The target is an ABM domain-containing protein from Pseudomonadota.

Target sequence: MFLLLAELNAAPSATREVENILKGLVEVARSESGNLAYAVHRQQESATAFVLYELYRDRAACNEHLASTPVQQALKRFEHLLAAPPRIVFCDTVAAAGVG

Starting nanobody, numbered sequentially along the chain: QVQLVESGGGLVQAGDSLRLACAASGIYFKWYSMGWFRQAPGKEREYIARISYNGRSTYYADSVKGRYTISRDNAKNTAYLQMNSLKPEDTANYYCAAIFGTTESDDEDNYAYWGQGTQVTVSS

Modelled complex:
């Protein structure tokens, strides 16, 4: 499996809008056969920070998601809503429980 | 559809200069760091240069440092590789690649999108 782990930091006035965009991306992921999990979290210690946990069958499935129109549109909107570009870590799964 | 298209390759003589361009479409270019790789016949692909999404950070492999300069024009969705003082050892297919955001990587497996390559041949 292939993990995309992302950290997004909204501008102070944009937190609600960023959250709404991310909720929309969760719905997009529900229709993607290559997505195994998609979770959006708020960091406990930051009012403006989100953590995304996105698990895919493989790297190709992750790249397909990233190239999709909804994601590219979200990235365009994020230019004016985030304090910095998303921080992303890509990982190969070594072992897992509770996922397929 | 994401596309990266390299151009500017060709046949040149040792000591010449050449400028490669990488035109991107289908991505929001401003959020992508750009890398250049090369592959000589019978050799592994070599990571040679990277420029951060905002152009403020660059990296060069020791084999090209001081001779090559990477740059980008976000208004044109294009990255560039200026290659000076070319040597026969620089003969290779040159590939551009894109990686999302602030991710810094020398690992080709982390780059999501790749061009088809442009050939550079340096004769003695």

All structures and outcomes here come from computation, and none has been measured in the lab.

Does binding drop when the binder takes on I27Q and Y32Q? Yes, it is predicted to drop. In the starting design, both CDR1 residues meet the target's helical Q72: I27 rests against it and Y32 hydrogen-bonds to it. Glutamine can form hydrogen bonds too, but may lack the shape to replace them. The variant cannot be placed reliably, and the starting design remains the current lead.

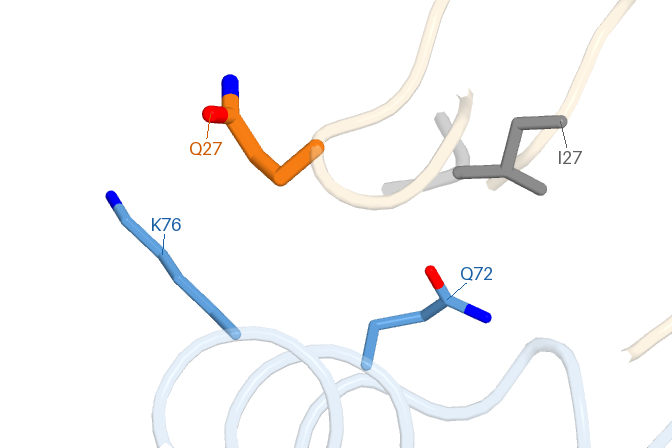
I27Q near target Q72 and K76, overlaid on the earlier pose, with the old side chain gray, the new one orange and target residues blue. Here and below, any dashes link polar atoms that lie close in one sampled model; some don't hold up in repeat predictions, and the text doesn't count them.

Is the F100D and D109R variant an improvement? No, it is a large predicted regression. In CDR3, F100 lies against the target's nonpolar L75, P86 and I88, while the backbone of D109 hydrogen-bonds to target R59. No dependable pose emerges after the edits. A charge in a greasy patch could be responsible, as could an arginine brought near another arginine.

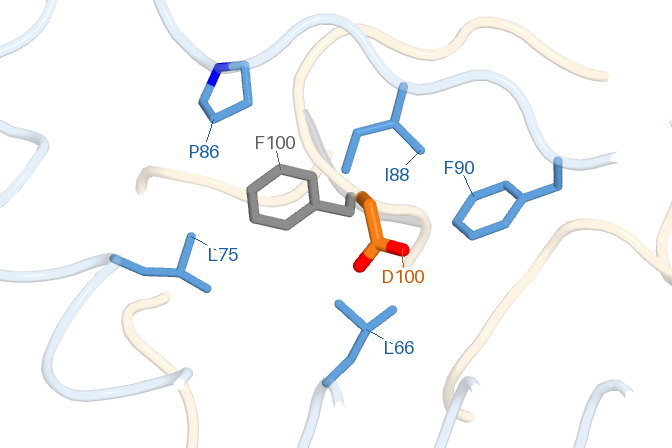
F100D overlaid on the earlier pose, with target L66, L75, P86, I88 and F90.

Does a variant with G101W and A112F outperform the current lead? No, they are predicted to perform alike. G101 only grazes target P86, whereas tryptophan covers P85, P86 and R87 and hydrogen-bonds to the P86 backbone. At binder position 112, a faint touch on target N63 grows into contact with N63, L66 and F90. The contacts do not explain why this brings no gain, and neither edit is kept.

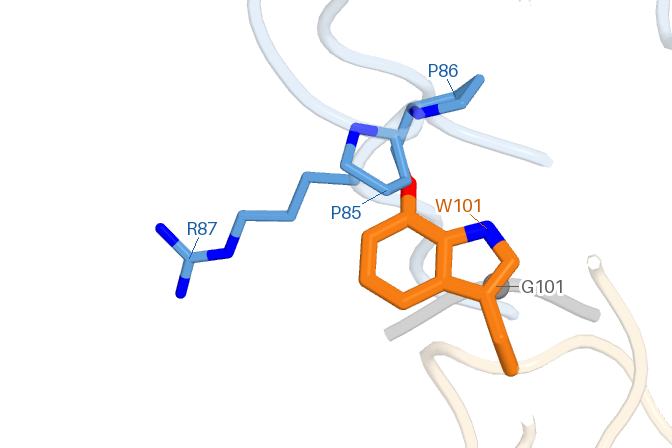
G101W beside target P85, P86 and R87.

How would binding shift if the binder took on Y28V? It is predicted to stay about the same. Y28 lies along the target helix at L75, K76 and E79, hydrogen-bonding to E79 and, through its backbone, to Q72. Valine loses those bonds but keeps the packing, which suggests that the bonds are dispensable here. The current lead keeps its tyrosine.

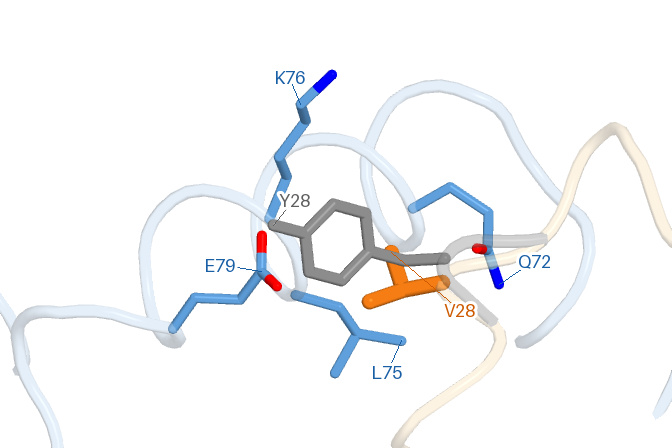
Y28V beside target Q72, L75, K76 and E79.

Does the G101F and T102E variant retain, exceed or fall short of the current lead's binding? It exceeds it in the prediction and becomes the current lead. F101 settles against target P86 and I88, where glycine offered almost nothing, while E102 gives up threonine's contact with target P85. Binder F100 also reaches target L66, and binder N110 meets target R59 as D109 loses its bond there. Better cover of nonpolar surface is a plausible cause, though neither edit is tested alone.

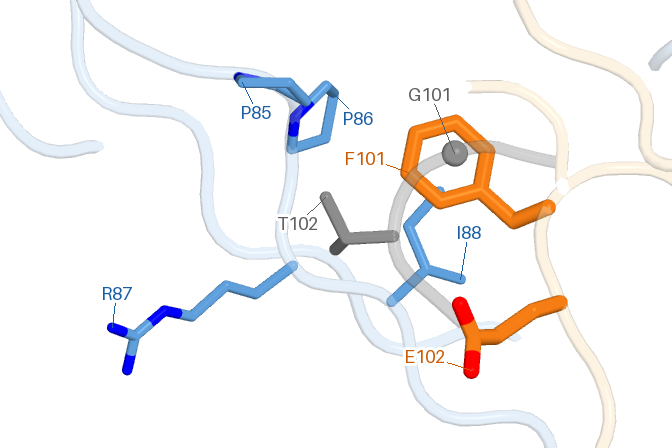
G101F and T102E with target P85, P86, R87 and I88.

Do I27S and F100Y together make binding drop? Yes, predicted binding drops. Serine loses isoleucine's contact with target Q72. Where F100 met target L66, L75 and I88, tyrosine keeps only L75, perhaps because its hydroxyl suits that oily surface poorly. The pose shifts and binder Y28 loses its hydrogen bonds, although binder D107 gains a salt bridge to target R59.

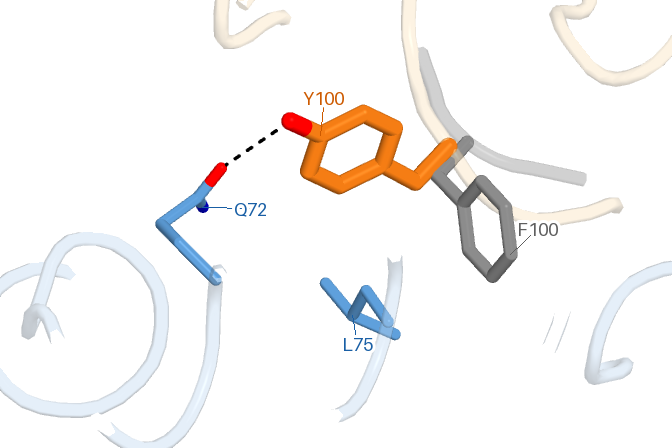
F100Y with target Q72 and L75, the old binder overlaid on the new pose.

Does pairing F100Y with F101L improve binding? No, the prediction is a regression. The current lead's phenylalanines together span target L66, L75, P86 and I88. One edit adds polarity and the other trades a flat ring for a smaller, branched group. Either might spoil the fit, but the new pose is too uncertain to tell.

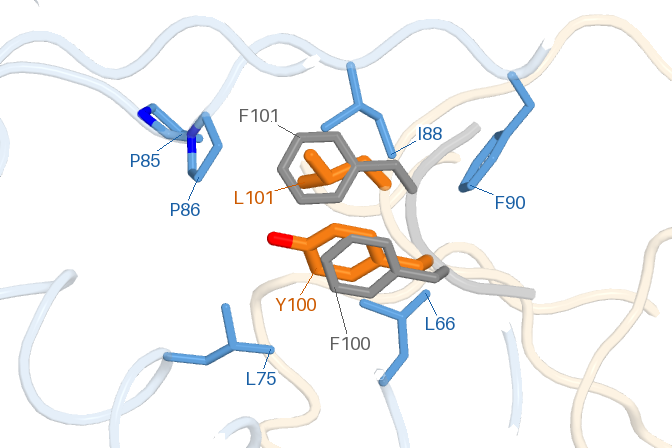
F100Y and F101L with target L66, L75, P85, P86, I88 and F90.

Does the Y28P and Y32H variant outperform the current lead? No, it is predicted to underperform badly, with no trustworthy pose. Before the edits, both the Y28 backbone and Y32 hydrogen-bond to target Q72, and Y28 lies against target L75, K76 and E79. Proline restricts the backbone and could reshape CDR1, while histidine has a shorter reach than tyrosine.

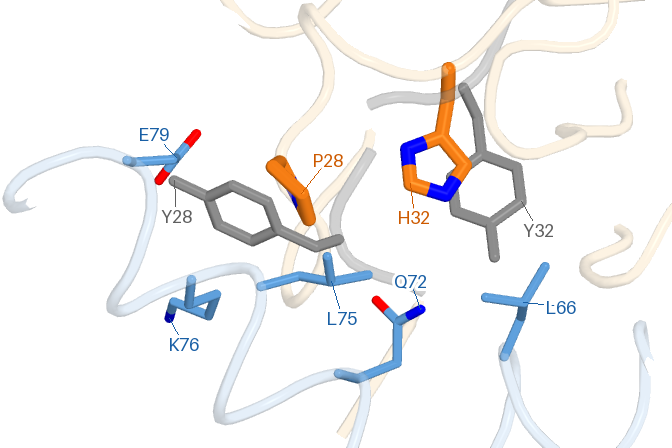
Y28P and Y32H with target L66, Q72, L75, K76 and E79.

What would W31F do to binding? It is expected to weaken it sharply. Binder W31 sits against the target's loop prolines P85 and P86, and the phenylalanine variant finds no convincing placement. Proline rings stack well on aromatic faces, so the smaller ring may be unable to support this arrangement. As a lone edit, it shows that being aromatic is not enough here.

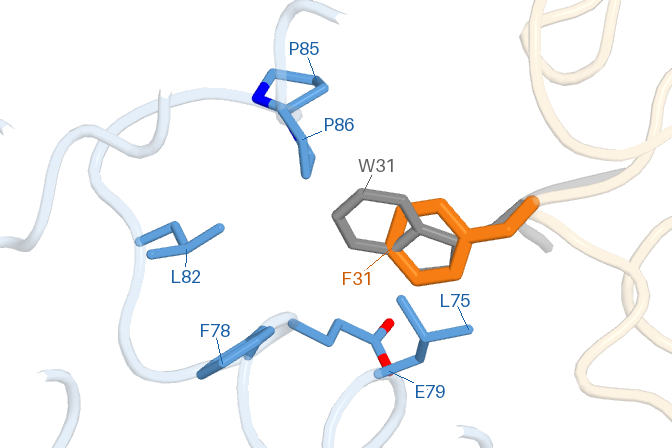
W31F with target L75, F78, E79, L82, P85 and P86.

With D109F and N110L, does the binder match, exceed or fall short of the current lead? It exceeds it in predicted binding, and both edits are carried forward. N110 had rested against target R59 and hydrogen-bonded to it. Leucine only skims that arginine, as position 109 does before and after. In CDR1, the G26 backbone gains a bond to target Q72, while I27 and Y32 loosen their hold on it. These contacts do not readily explain the gain.

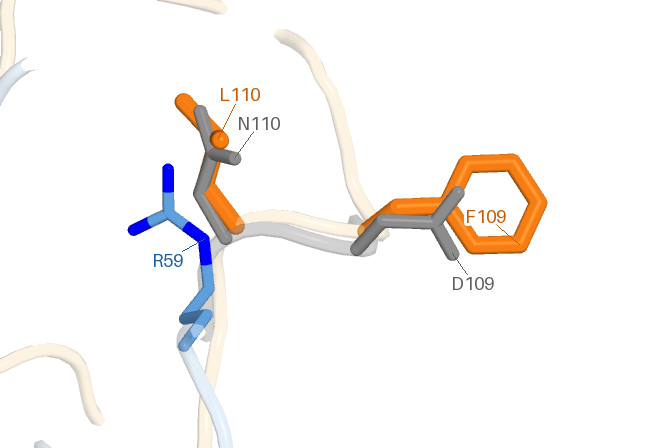
D109F and N110L near target R59.

Does binding drop with Y32E and F101W? Yes, it drops steeply in the prediction, leaving the pose unresolved. Y32 was only brushing target L66 and A67, while F101 fitted against target P86 and I88. Glutamate may bring an unwelcome charge near nonpolar surface. Tryptophan was tolerated at 101 in an earlier background, so its bulk is not an obvious culprit.

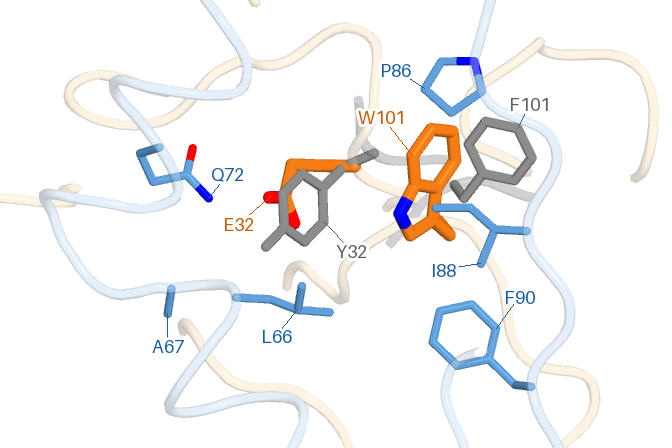
Y32E and F101W with target L66, A67, Q72, P86, I88 and F90.

Does F100P represent an improvement? No, it is a large computed regression. F100 bridges the target's helical L66 and L75, whereas proline leaves both and meets target F90 instead. Binder Y28 also loses target L75. Proline is nonpolar, but it probably lacks the reach for this site and may bend CDR3 unfavorably.

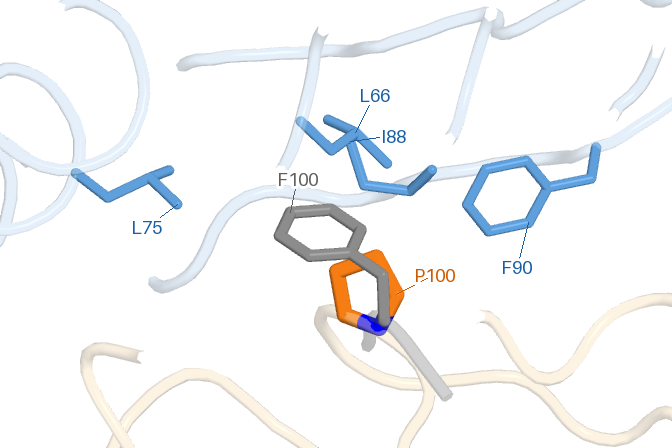
F100P with target L66, L75, I88 and F90.

Does the K30S variant outperform the current lead? Yes, it is predicted to bind better, and it becomes the current lead. Lysine's salt bridge with target E79 gives way to a glancing touch from serine. Binder Y28 now leans on E79 and loses its backbone bond to target Q72. Exposed salt bridges often contribute little because water competes for both charges, and a small residue may let the neighboring ring settle better.

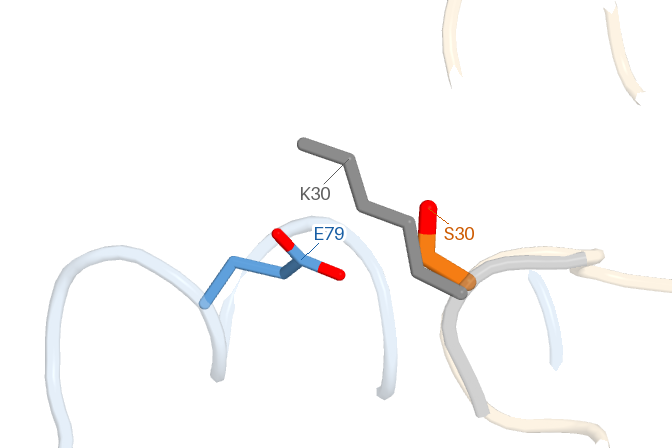
K30S beside target E79.

How would binding shift with Y28F? It is predicted to weaken. Phenylalanine meets the same target residues as tyrosine, Q72, L75, K76 and E79, and binder S30 even gains a hydrogen bond to E79. The contacts leave this unexplained. Valine also lacks the hydroxyl and was tolerated in the starting design, so that group cannot be called a general requirement.

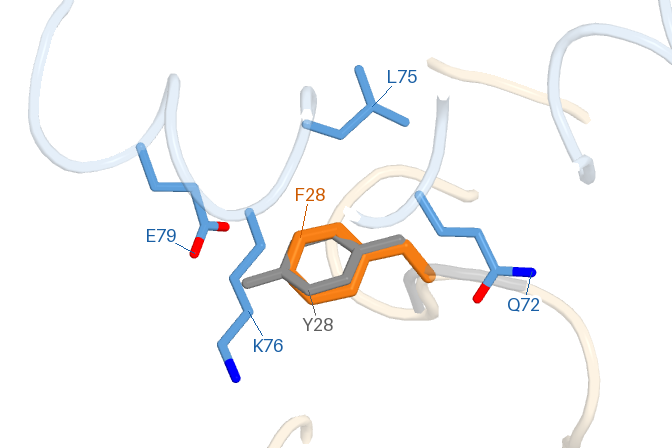
Y28F beside target Q72, L75, K76 and E79.

Does the Y28T and D106N variant retain, exceed or fall short of the current lead's binding? It falls far short in the prediction. Y28's broad contact with the target helix shrinks to threonine's light touch on E79, and the binder sits differently. Binder position 106 has no lasting contact in either form. Lost packing at 28 seems the likelier cause, though an indirect effect of D106N is possible.

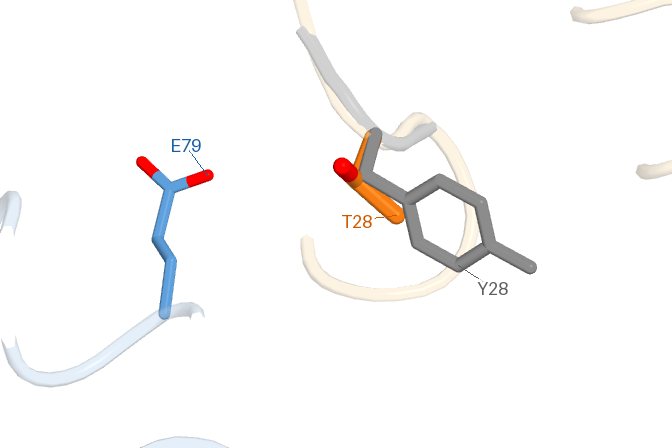
Y28T near target E79, the old binder overlaid on the new pose.

Does combining F100P with D106N make binding drop? Yes, modelled binding drops heavily. Proline hardly reaches target L66 and loses L75, while binder position 106 again stays clear of the target. Binder Y28 and Y32 regain hydrogen bonds to target Q72 without rescuing the design. The result echoes F100P alone.

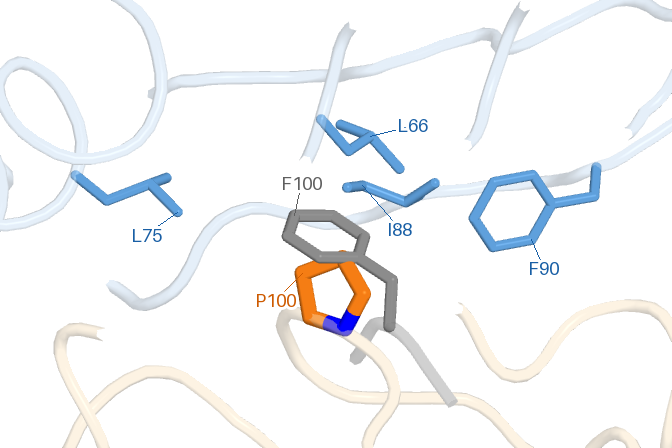
F100P among target L66, L75, I88 and F90.

Are S30L and Y113L together an improvement? No, they are a major predicted regression. L30 makes fuller contact with target E79 than serine did, but sets a greasy group against a charge. L113 loses tyrosine's hydrogen bond to the backbone of target N63 and finds no stable replacement. Either edit, or both, could account for the loss.

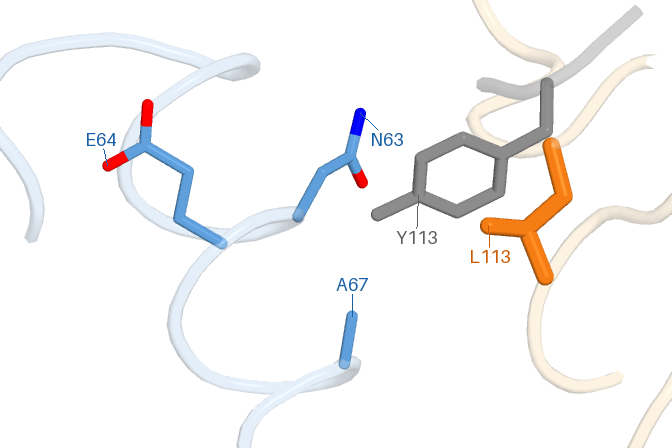
Y113L with target N63, E64 and A67.

Does the F100V and F109E variant outperform the current lead? No, it is expected to underperform by a wide margin. Valine only grazes target L66, L75, I88 and F90, where phenylalanine sat firmly on the leucines. E109 turns a faint contact with target R59 into a salt bridge and a backbone hydrogen bond. Those polar gains apparently cannot make up for an underfilled hydrophobic site, though the edits are not separated.

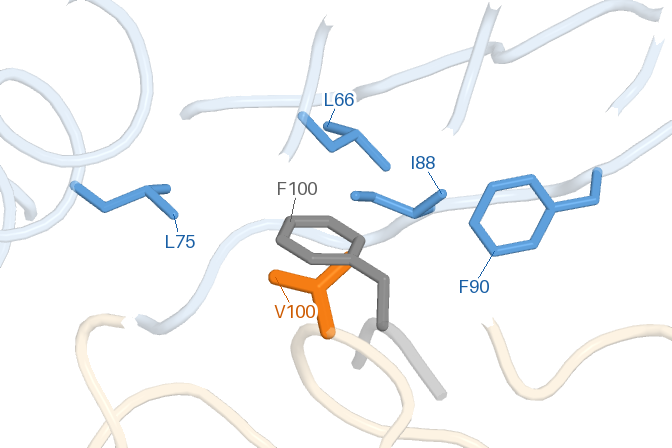
F100V with target L66, L75, I88 and F90.

How would binding shift if the binder took on I27Y and W31K? It is predicted to hold about level, and the edits are not kept. Position 27 loses its slight contact with target A67 and Q72. W31 had nestled against target L75, F78 and P86, whereas lysine hydrogen-bonds to the backbone of target E79 and L82. The pose is different, so this looks like an alternative way to sit on the target.

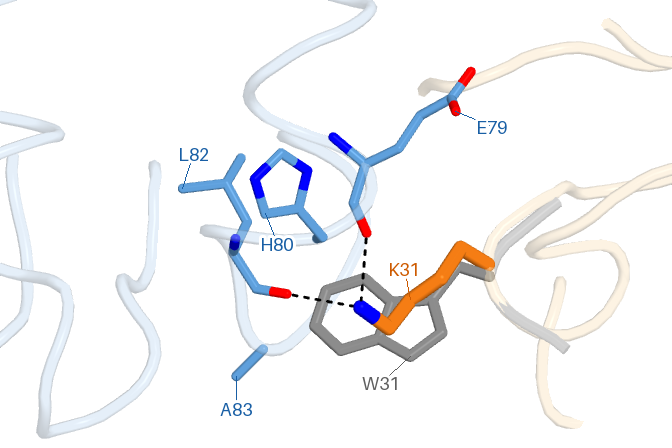
W31K with target E79, H80, L82 and A83, the old binder overlaid on the new pose.

The best design overall carries K30S, G101F, T102E, D109F and N110L. It is predicted to bind far better than the starting nanobody, and its interface is modelled with confidence.

Final sequence: QVQLVESGGGLVQAGDSLRLACAASGIYFSWYSMGWFRQAPGKEREYIARISYNGRSTYYADSVKGRYTISRDNAKNTAYLQMNSLKPEDTANYYCAAIFFETESDDEFLYAYWGQGTQVTVSS

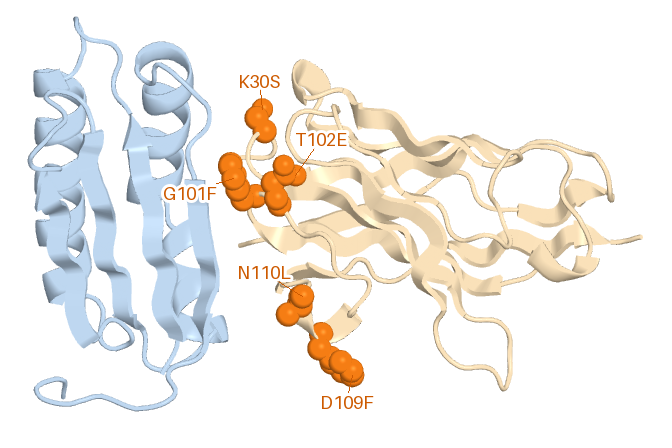
The whole final complex, with the target pale blue, the binder pale orange and side chains that differ from the start as orange spheres.

For this target, the predictions favor aromatic cover of the nonpolar surface formed by its L66, L75, F78, P86 and I88. Binder F100 takes the leucines, F101 takes P86 and I88, and W31 meets L75, F78 and P86. Every variant with a charged, more polar or smaller residue at 100 fares worse. Phenylalanine is a poor substitute at 31, and lysine breaks even there only alongside I27Y in another pose.

Around that core, the predictions favor binder Y28 along the target helix from Q72 to E79, although valine is tolerated in the starting design, and a small serine at 30. The binder's G26 backbone bonds to target Q72, while its A112 and Y113 hold target N63. Binder Y32 is worth keeping, since every variant replacing it loses ground, though always with a second edit. The hydrophobic pair at binder positions 109 and 110 is favored for reasons the contacts do not reveal. Above all, the predictions argue against giving up nonpolar packing for salt bridges to target R59 or E79, which the best design does without.